The target was a metal-dependent transcriptional regulator from a Tissierellia bacterium.

Target sequence: MKLYESAEDYLETILMLSEELEQVRSVDVANKMSFSKASVSVAMKKLREQNLVEFDSDGGIHLLPKGREIAERVYQKHMAIARFLRQIGVDPVTATQEACKIEHDISEDTFLKLIAHSQAIEEMKNS

Starting nanobody (VHH), numbered sequentially along the chain: EVQLQESGGGLVQAGGSLRLSCAASGRPISKLVAGWFRQAPGKEREFVAEIFRFGTLAYYADSVKGRFTISRDNAKNTVYLQMNSLKPEDTAVYYCAALDDTDDGFAYWGQGTQVTVSS

Predicted structure:
């Protein structure tokens, strides 16, 4: 199953919020992403239908195993790319924003080469 | 502040195995990217492995792929490096390292543990 980019962003956002909040609700997602409650409601319905999230009786959103796997992978790619961009001199805000765009548009092979360069930079820092 | 302490190094014959441990304190390892580096005498420090915060997503140097496995136990606040099929060229001081997601690179380092692989 191939997800569109906004679905991955929603899953990542739920993961991030779950580290800040005891319970993540649709309003928290809407606030974090600056989206309307209606748009988030539509997105959550689609994610639920795809078996990526579930809602508990209190309205709390929980990542199902497949949804968590996707969220974790997207998050790690974003952070790894952002780190590489900071290492080559991009300011932190721009690095975070552009890492998101880069992550969605590059192949896995390209991503792995970026990580290899990030690791090579680490080797040079204390040699 | 994060403090890292490696253990589990020692002398092992070629073909053998060792497991290195890295105990973290000060912050939960679940909030950090962790890795292992090594430095042999007279050589530059070399990347070995890196494990990201979530799941089992990890990256390895080509020289150790298939032989080494990085893992973590968040409950014990500990990172591991399982080293199998050891070779004399794996002889080095091994360093545990960590970074926050907002750091530019690995900011926290252990003092190292010696691994010696005899032929």
């Amino acid at each position: 199953m191939k997800l569109y980019e906004s679905a991955e962003d929603y899953l990542e956002t739920i993961l991030m919020l779950s580290e800040e909040l005891e319970q993540v609700r649709s309003v928290d997602v809407a606030n974090k992403m600056s989206f309307s409650k209606a748009s988030v409601s539509v997105a959550m319905k689609k994610l639920r239908e795809q078996n990526l999230v579930e809602f508990d009786s209190d309205g709390g959103i929980h990542l199902l195993p497949k949804g968590r796997e996707i969220a974790e992978r997207v998050y790690q790619k974003h952070m790894a790319i952002a780190r590489f961009l900071r290492q080559i001199g991009v300011d932190p805000v721009t690095a975070t924003q552009e890492a998101c765009k880069i992550e969605h548009d590059i192949s896995e092979d390209t991503f792995l080469k970026l990580i290899a360069h990030s690791q090579a930079i680490e080797e040079m820092k204390n040699s | 502040e994060v403090q890292l302490q490696e253990s589990g190094g020692g002398l092992v014959q070629a073909g053998g195995s060792l497991r290195l441990s890295c105990a973290a304190s000060g912050r939960p390892i679940s909030k950090l990217v962790a890795g292992w580096f090594r430095q042999a005498p007279g050589k530059e420090r070399e990347f070995v492995a890196e494990i990201f915060r979530f799941g089992t997503l990890a990256y390895y140097a080509d020289s150790v792929k298939g032989r080494f496995t990085i893992s973590r136990d968040n409950a014990k606040n500990t990172v591991y490096l399982q080293m199998n099929s050891l070779k004399p060229e794996d002889t080095a001081v091994y360093y545990c390292a960590a970074l926050d997601d907002t750091d530019d690179g690995f900011a926290y380092w252990g003092q190292g543990t010696q691994v010696t692989v005899s032929s």

All structures and outcomes here were computed predictions, and none was checked by experiment.

## Candidate 1: F106K

With F106K in the binder's CDR3, predicted binding was far weaker than for the starting design, the initial parent sequence. F106 had rested against the target's E122 and hydrogen-bonded to it through the backbone. Lysine might seem a natural partner for glutamate, but no reliable complex was predicted, suggesting that the ring's packing mattered more than charge pairing.

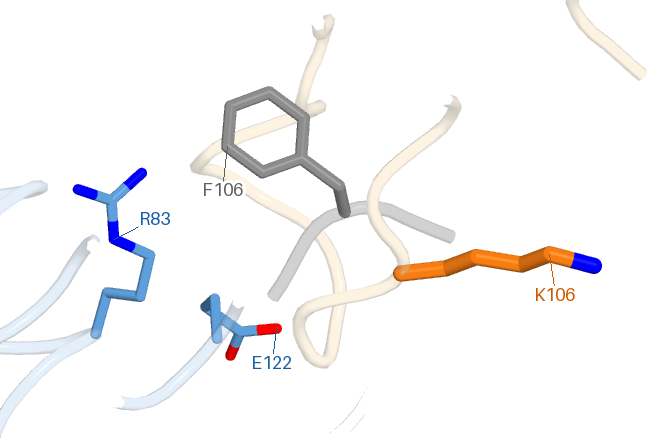
F106K near the target's R83 and E122, with the old side chain gray, the new one orange and target residues blue. Here and below, any dashes link polar atoms that lie close in one sampled model; the text follows the consensus of the predictions, so the two can differ.

## Candidate 2: L57I+L99D

L57I+L99D came out far behind in the prediction. Binder L57, in CDR2, had packed against target Q76, and binder L99, in CDR3, against target R83. The variant had no dependable placement. Branching nearer the backbone at 57 or the cost of burying a charge at 99 could have been responsible.

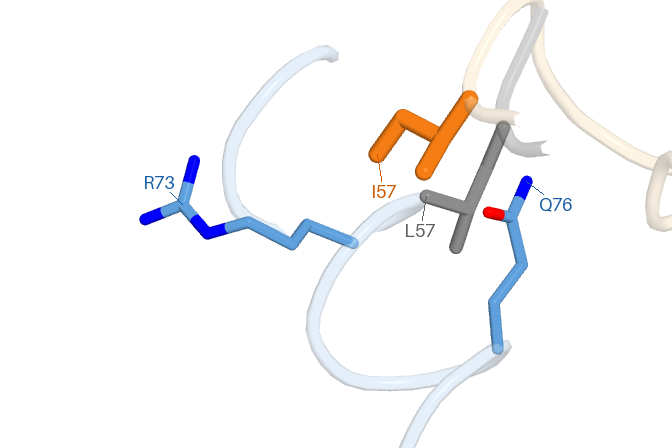
L57I beside the target's R73 and Q76.

## Candidate 3: L57Q+T102Y

Predicted binding was much weaker with L57Q+T102Y. Glutamine put a polar amide where leucine had met target Q76, while tyrosine added bulk at a CDR3 position that had a backbone hydrogen bond with target R86. Either might have disturbed the fit, but the modelled complex was too uncertain to tell.

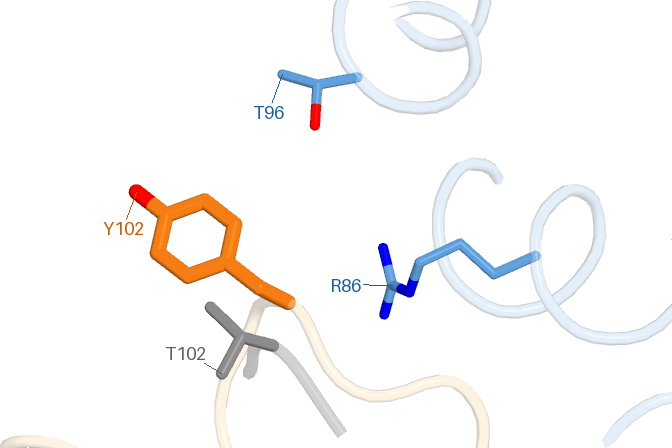
T102Y with the target's R86 and T96.

## Candidate 4: Y59R+D104E

Y59R+D104E fell far behind the parent sequence in the prediction. In CDR2, Y59 had covered target I115, a hydrophobic partner that would plausibly suit arginine poorly. In CDR3, D104 had formed a salt bridge with target R86 and a backbone hydrogen bond with target Q87. Glutamate kept the charge on a longer side chain, but no convincing complex emerged.

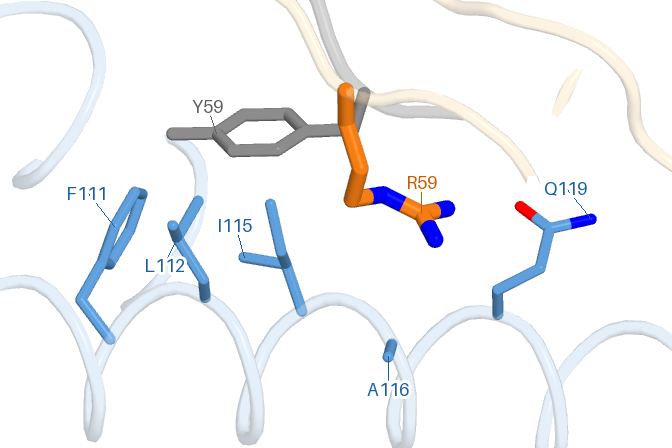
Y59R among the target's F111, L112, I115, A116 and Q119.

## Candidate 5: V33K+D104Q

V33K+D104Q made predicted binding far weaker. The small V33 of CDR1 had only grazed target R83, so lysine may have brought like charges together. Glutamine also removed the charge that had paired binder D104 with target R86. The binder could not be placed reliably, and the two effects could not be separated.

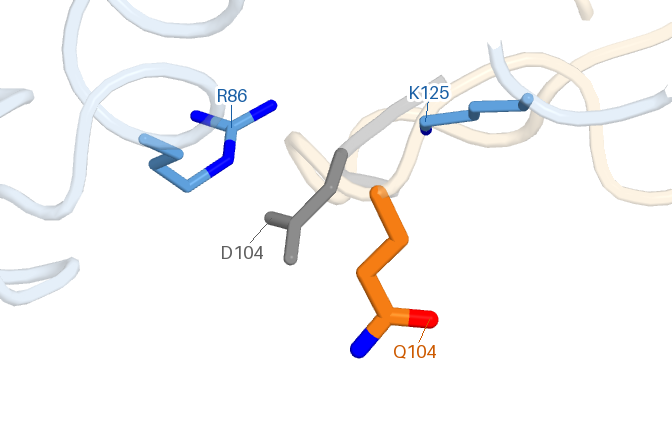
D104Q, overlaid on the parent's pose, near the target's R86 and K125.

## Candidate 6: F54L

F54L came out behind in the prediction. The CDR2 phenylalanine had spanned the target's L15, E19, E72 and Y75, whereas leucine reached only L15 and Y75. Hydrophobicity alone appeared insufficient, as the broad, flat ring covered helical surface that the smaller side chain left open.

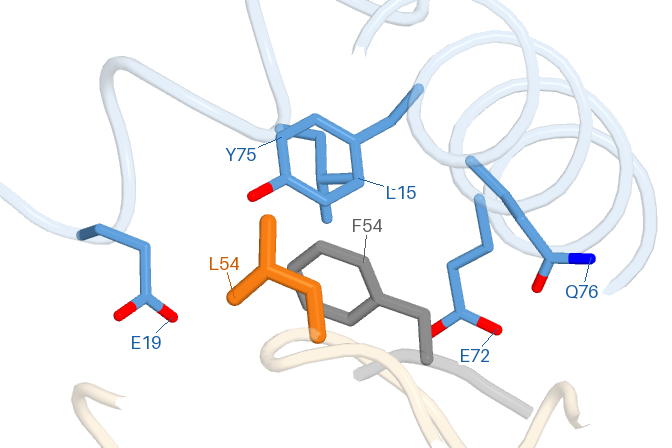
F54L against the target's L15, E19, E72, Y75 and Q76.

## Candidate 7: D101E+F106L

For D101E+F106L, both in CDR3, predicted binding was much weaker. Binder D101 had hydrogen-bonded to target Y75, packed against Y75 and M79, and made a backbone hydrogen bond with target R86. No trustworthy arrangement remained. The longer acid may have misaligned these contacts, or leucine may have replaced the ring poorly against target E122.

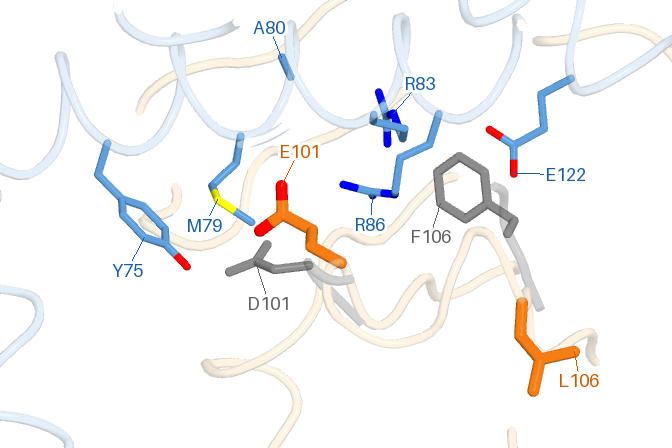
D101E+F106L with the target's Y75, M79, R83, R86 and E122.

## Candidate 8: F106A

F106A left the design far behind in the prediction, without a well-defined complex. Alanine could in principle keep the backbone hydrogen bond to target E122, but offered little packing surface. Since a small neutral residue fared as poorly as lysine, loss of the ring was the likeliest shared cause.

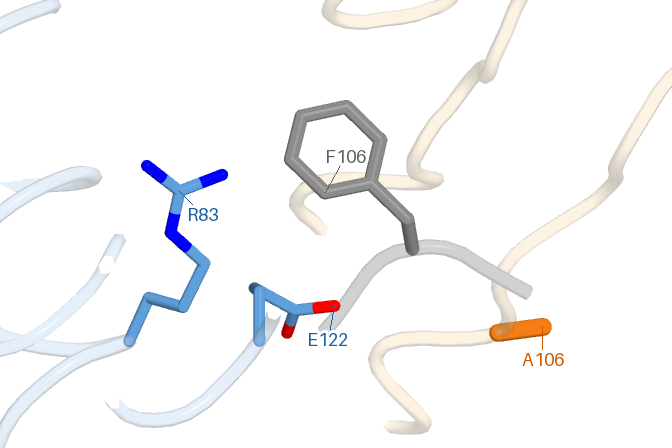
F106A, superimposed on the parent's pose, beside the target's R83 and E122.

## Candidate 9: L99S

Predicted binding was essentially unchanged by L99S. Serine gave up leucine's packing against target R83 and found no lasting partner, while binder T56 gained a hydrogen bond to target Q76. The leucine contact was apparently dispensable, or its loss was offset. The substitution was not carried forward.

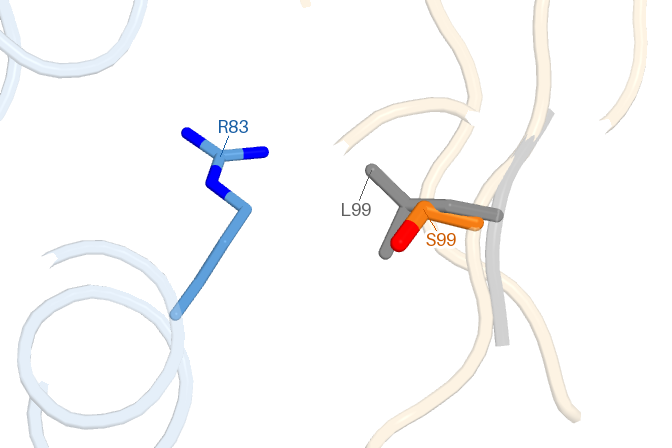
L99S next to the target's R83.

## Candidate 10: F52T+F54Y

The CDR2 pair F52T+F54Y gave far weaker predicted binding. Threonine removed a ring that had lain against the target's Q76 and A80, and tyrosine added a hydroxyl to the ring contacting the target's L15, E19, E72 and Y75. Lost packing and crowding were both plausible, but there was no credible pose to distinguish them.

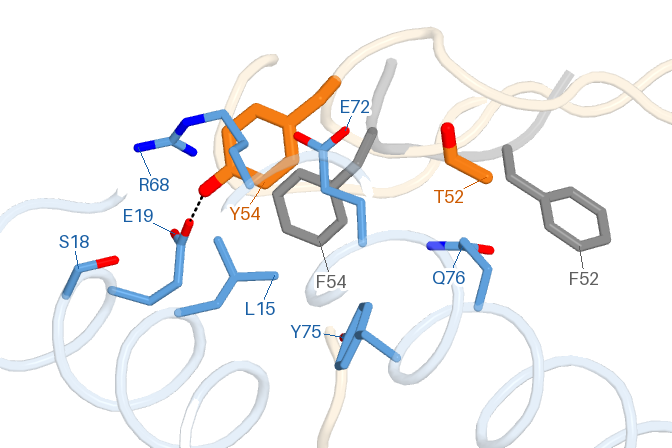
F52T+F54Y near the target's L15, E19, E72, Y75 and Q76.

## Candidate 11: Y59G+D104F

The prediction put Y59G+D104F far behind. Glycine stripped away the side chain that had met target I115 and may have loosened the backbone. Phenylalanine placed a large nonpolar group where aspartate had paired with target R86. The binder's position became uncertain, and neither substitution could be blamed individually.

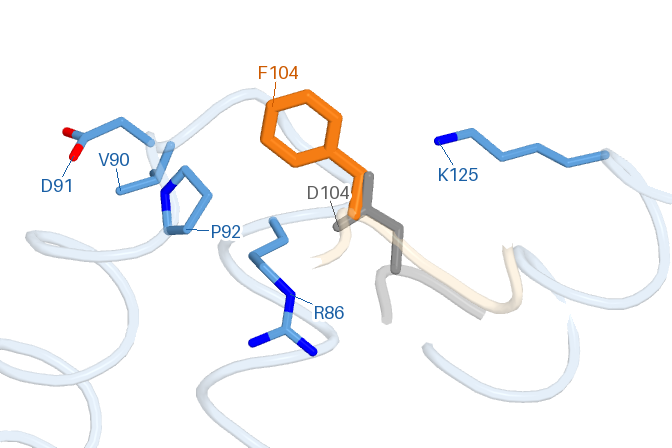
D104F with the target's R86, V90, D91, P92 and K125.

## Candidate 12: R53S

R53S weakened predicted binding. In CDR2, serine retained the backbone hydrogen bond to target Q76 but lost arginine's salt bridge to target E19 and hydrogen bond to target Y75. Binder F54 also slipped off target L15, although binder F52 gained contact with target I115. Arginine's reach and charge seemed to suit this acidic, polar patch.

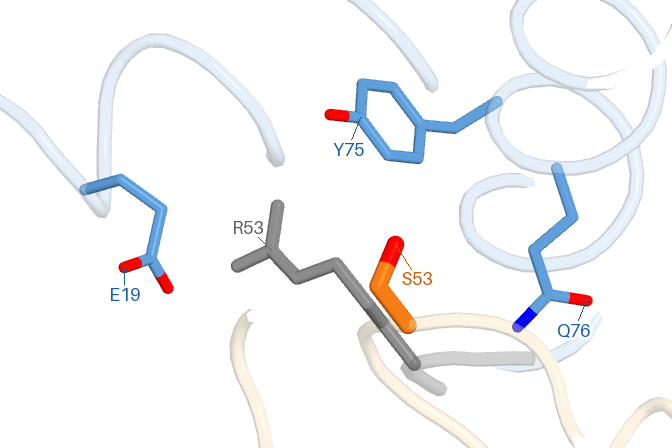
R53S facing the target's E19, Y75 and Q76.

## Candidate 13: D103A+D104S

D103A+D104S came out ahead in the prediction and became the parent sequence. These CDR3 positions kept their backbone hydrogen bonds, A103 with target R86 and S104 with target Q87, while the salt bridge to R86 disappeared. The contacts alone did not explain the gain. Removing adjacent acids may have eased repulsion within the loop or lowered the cost of shedding water.

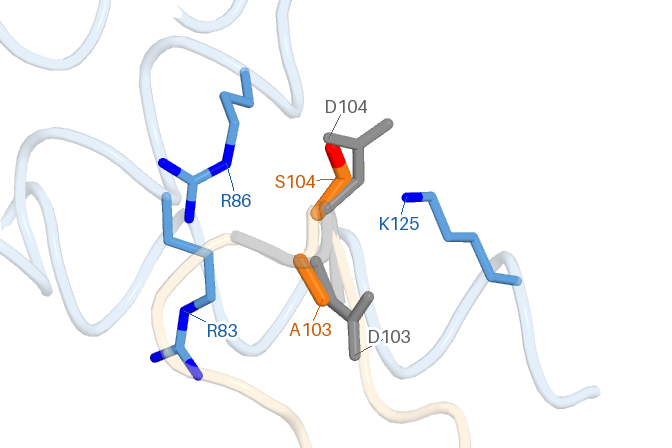
D103A+D104S near the target's R83, R86 and K125.

## Candidate 14: L32Y

Predicted binding grew stronger with L32Y, which was carried forward. Neither residue at this CDR1 position touched the target consistently. However, the binder's V33, F52 and R53 all gained packing against target M79, while binder D101 stopped packing against target Y75. Tyrosine probably acted indirectly, settling neighbouring loops around the hydrophobic methionine.

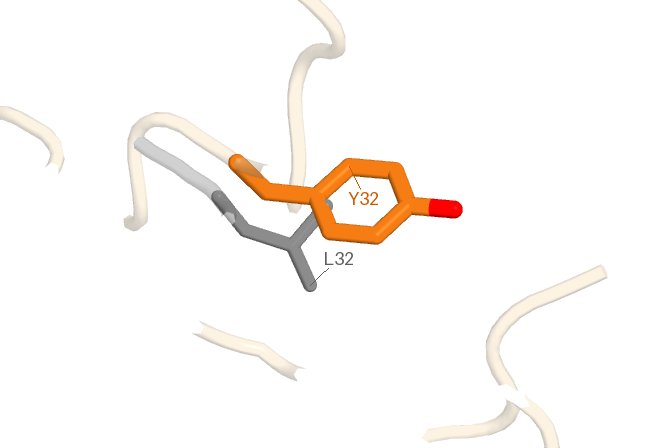
L32Y, with no target residue near enough to be drawn.

## Candidate 15: F52Y+S104D

F52Y+S104D came out far behind the updated parent sequence in the prediction. Binder Y52 kept the packing against the target's Q76, M79 and A80 and added a hydrogen bond to R83. The restored binder D104 kept serine's contacts, adding packing against target Q87 and a salt bridge to target K125. Binder L57 also reached target F111.

These gains did not account for the outcome. Burying extra polar groups may have cost more than their new bonds returned.

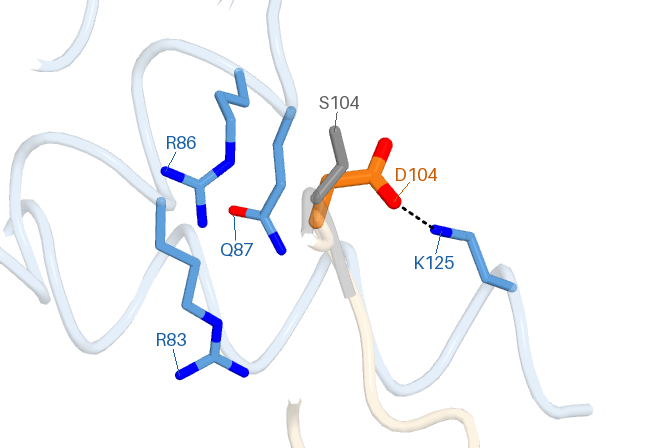
S104D among the target's R83, R86, Q87 and K125.

## Candidate 16: D101E+F106L

Applied to the current parent sequence, D101E+F106L again made predicted binding far weaker. Binder D101 had still engaged the target's Y75, M79 and R86, and binder F106 still met target E122. The variant yielded no reliable complex, so the intervening changes had not made this seemingly conservative pair tolerable.

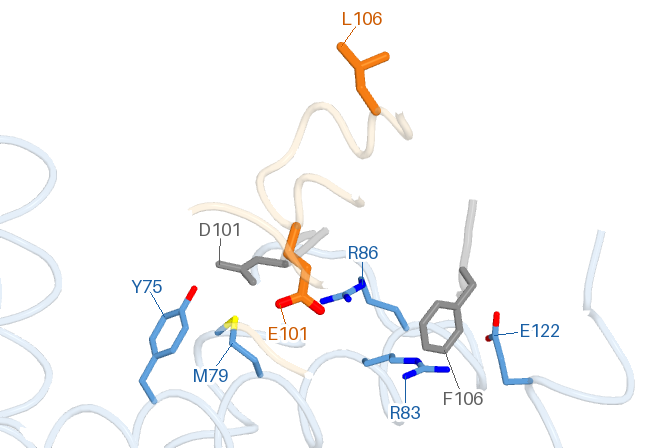
D101E+F106L beside the target's Y75, M79, R83, R86 and E122.

## Candidate 17: A58T+L99M

A58T+L99M strengthened predicted binding, and both substitutions entered the parent sequence. In CDR2, T58 had no persistent target contact, like the alanine before it, while binder M99 preserved the packing against target R83. Binder L57 gained target F111, and binder Y59 extended onto target A116 and Q119, although binder R53 left target M79. Threonine may have repositioned its neighbours, or flexible methionine may have allowed a closer fit, but neither was tested alone.

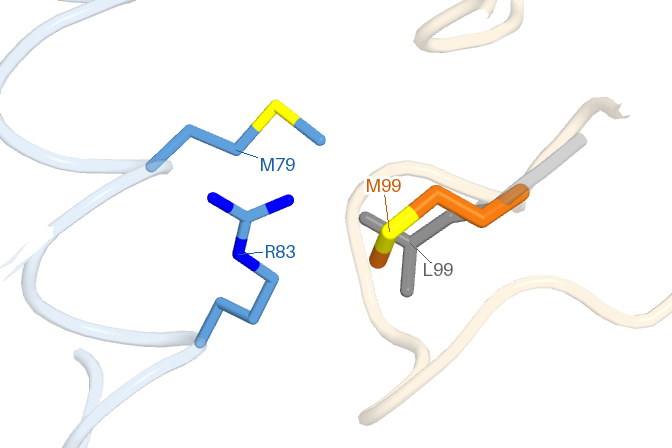
L99M alongside the target's M79 and R83.

## Candidate 18: F54W

With F54W, the design fell behind in the prediction. Tryptophan kept the parent's contacts with the target's L15, E72, Y75 and Q76 but lost M16. Binder V33 also left target M79, and hydrogen bonds from binder R53 to target Y75 and from binder G55 to target Q76 disappeared. In exchange, R53 gained a backbone hydrogen bond to Q76, and binder D101 packed against Y75. The larger ring seemed to displace its neighbours.

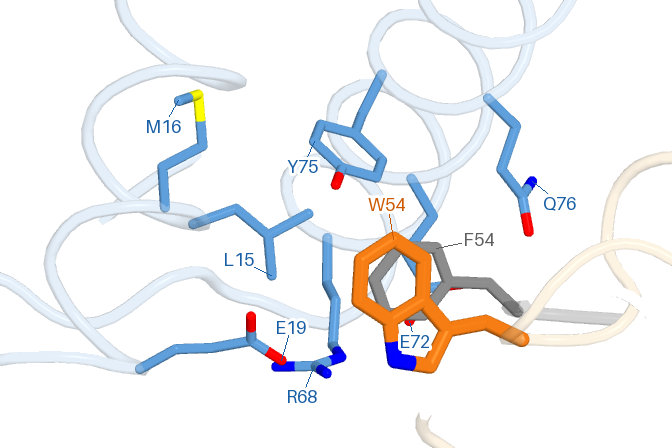
F54W surrounded by the target's L15, M16, E19, E72, Y75 and Q76.

## The resulting design

The best design was candidate 17, carrying L32Y+A58T+L99M+D103A+D104S. Its predicted binding was far stronger than that of the starting nanobody, and its interface was modelled with confidence.

Final sequence: EVQLQESGGGLVQAGGSLRLSCAASGRPISKYVAGWFRQAPGKEREFVAEIFRFGTLTYYADSVKGRFTISRDNAKNTVYLQMNSLKPEDTAVYYCAAMDDTASGFAYWGQGTQVTVSS

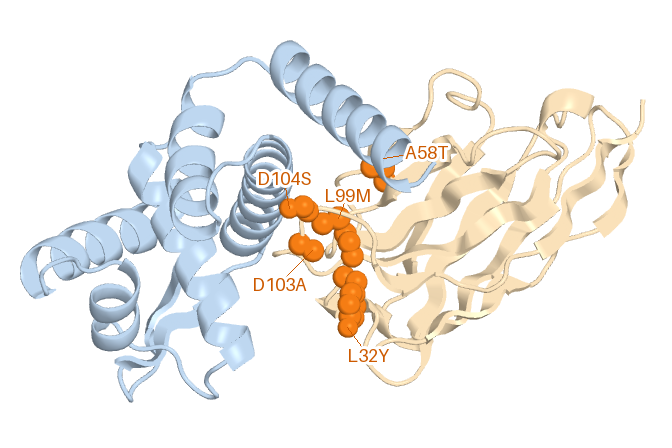
The final complex, with the target pale blue, the binder pale orange and side chains that differ from the start as orange spheres.

## What the predictions favored

In CDR2, the predictions favored phenylalanine at 54 against the target's L15, M16, E72, Y75 and Q76, where leucine appeared too small and tryptophan too large. They preferred a long, positive arginine at 53, reaching target E19 and Y75. The binder's F52, L57 and Y59 supplied aromatic and aliphatic packing around target Q76 and A80 and from F111 to Q119, although these positions were only changed in paired substitutions.

In CDR3, the favored design kept an aromatic F106 against target E122 and a short, acidic D101 at target Y75 and M79. Small neutral residues were preferred together at 103 and 104, where the backbone engaged target R86 and Q87. Position 99 tolerated serine, and methionine there was favored in combination with T58. In CDR1, tyrosine at 32 helped without a steady contact of its own.

Salt bridges from binder K31 to target E19 and binder E50 to target R83 also supported the modelled interface, as did framework F37, E44, R45 and F47 along the target's C-terminal end, but none of these was varied. Overall, the predictions argued against removing the ring at 106, resizing the one at 54, shortening R53, or assuming that an extra salt bridge or hydrogen bond would improve a design.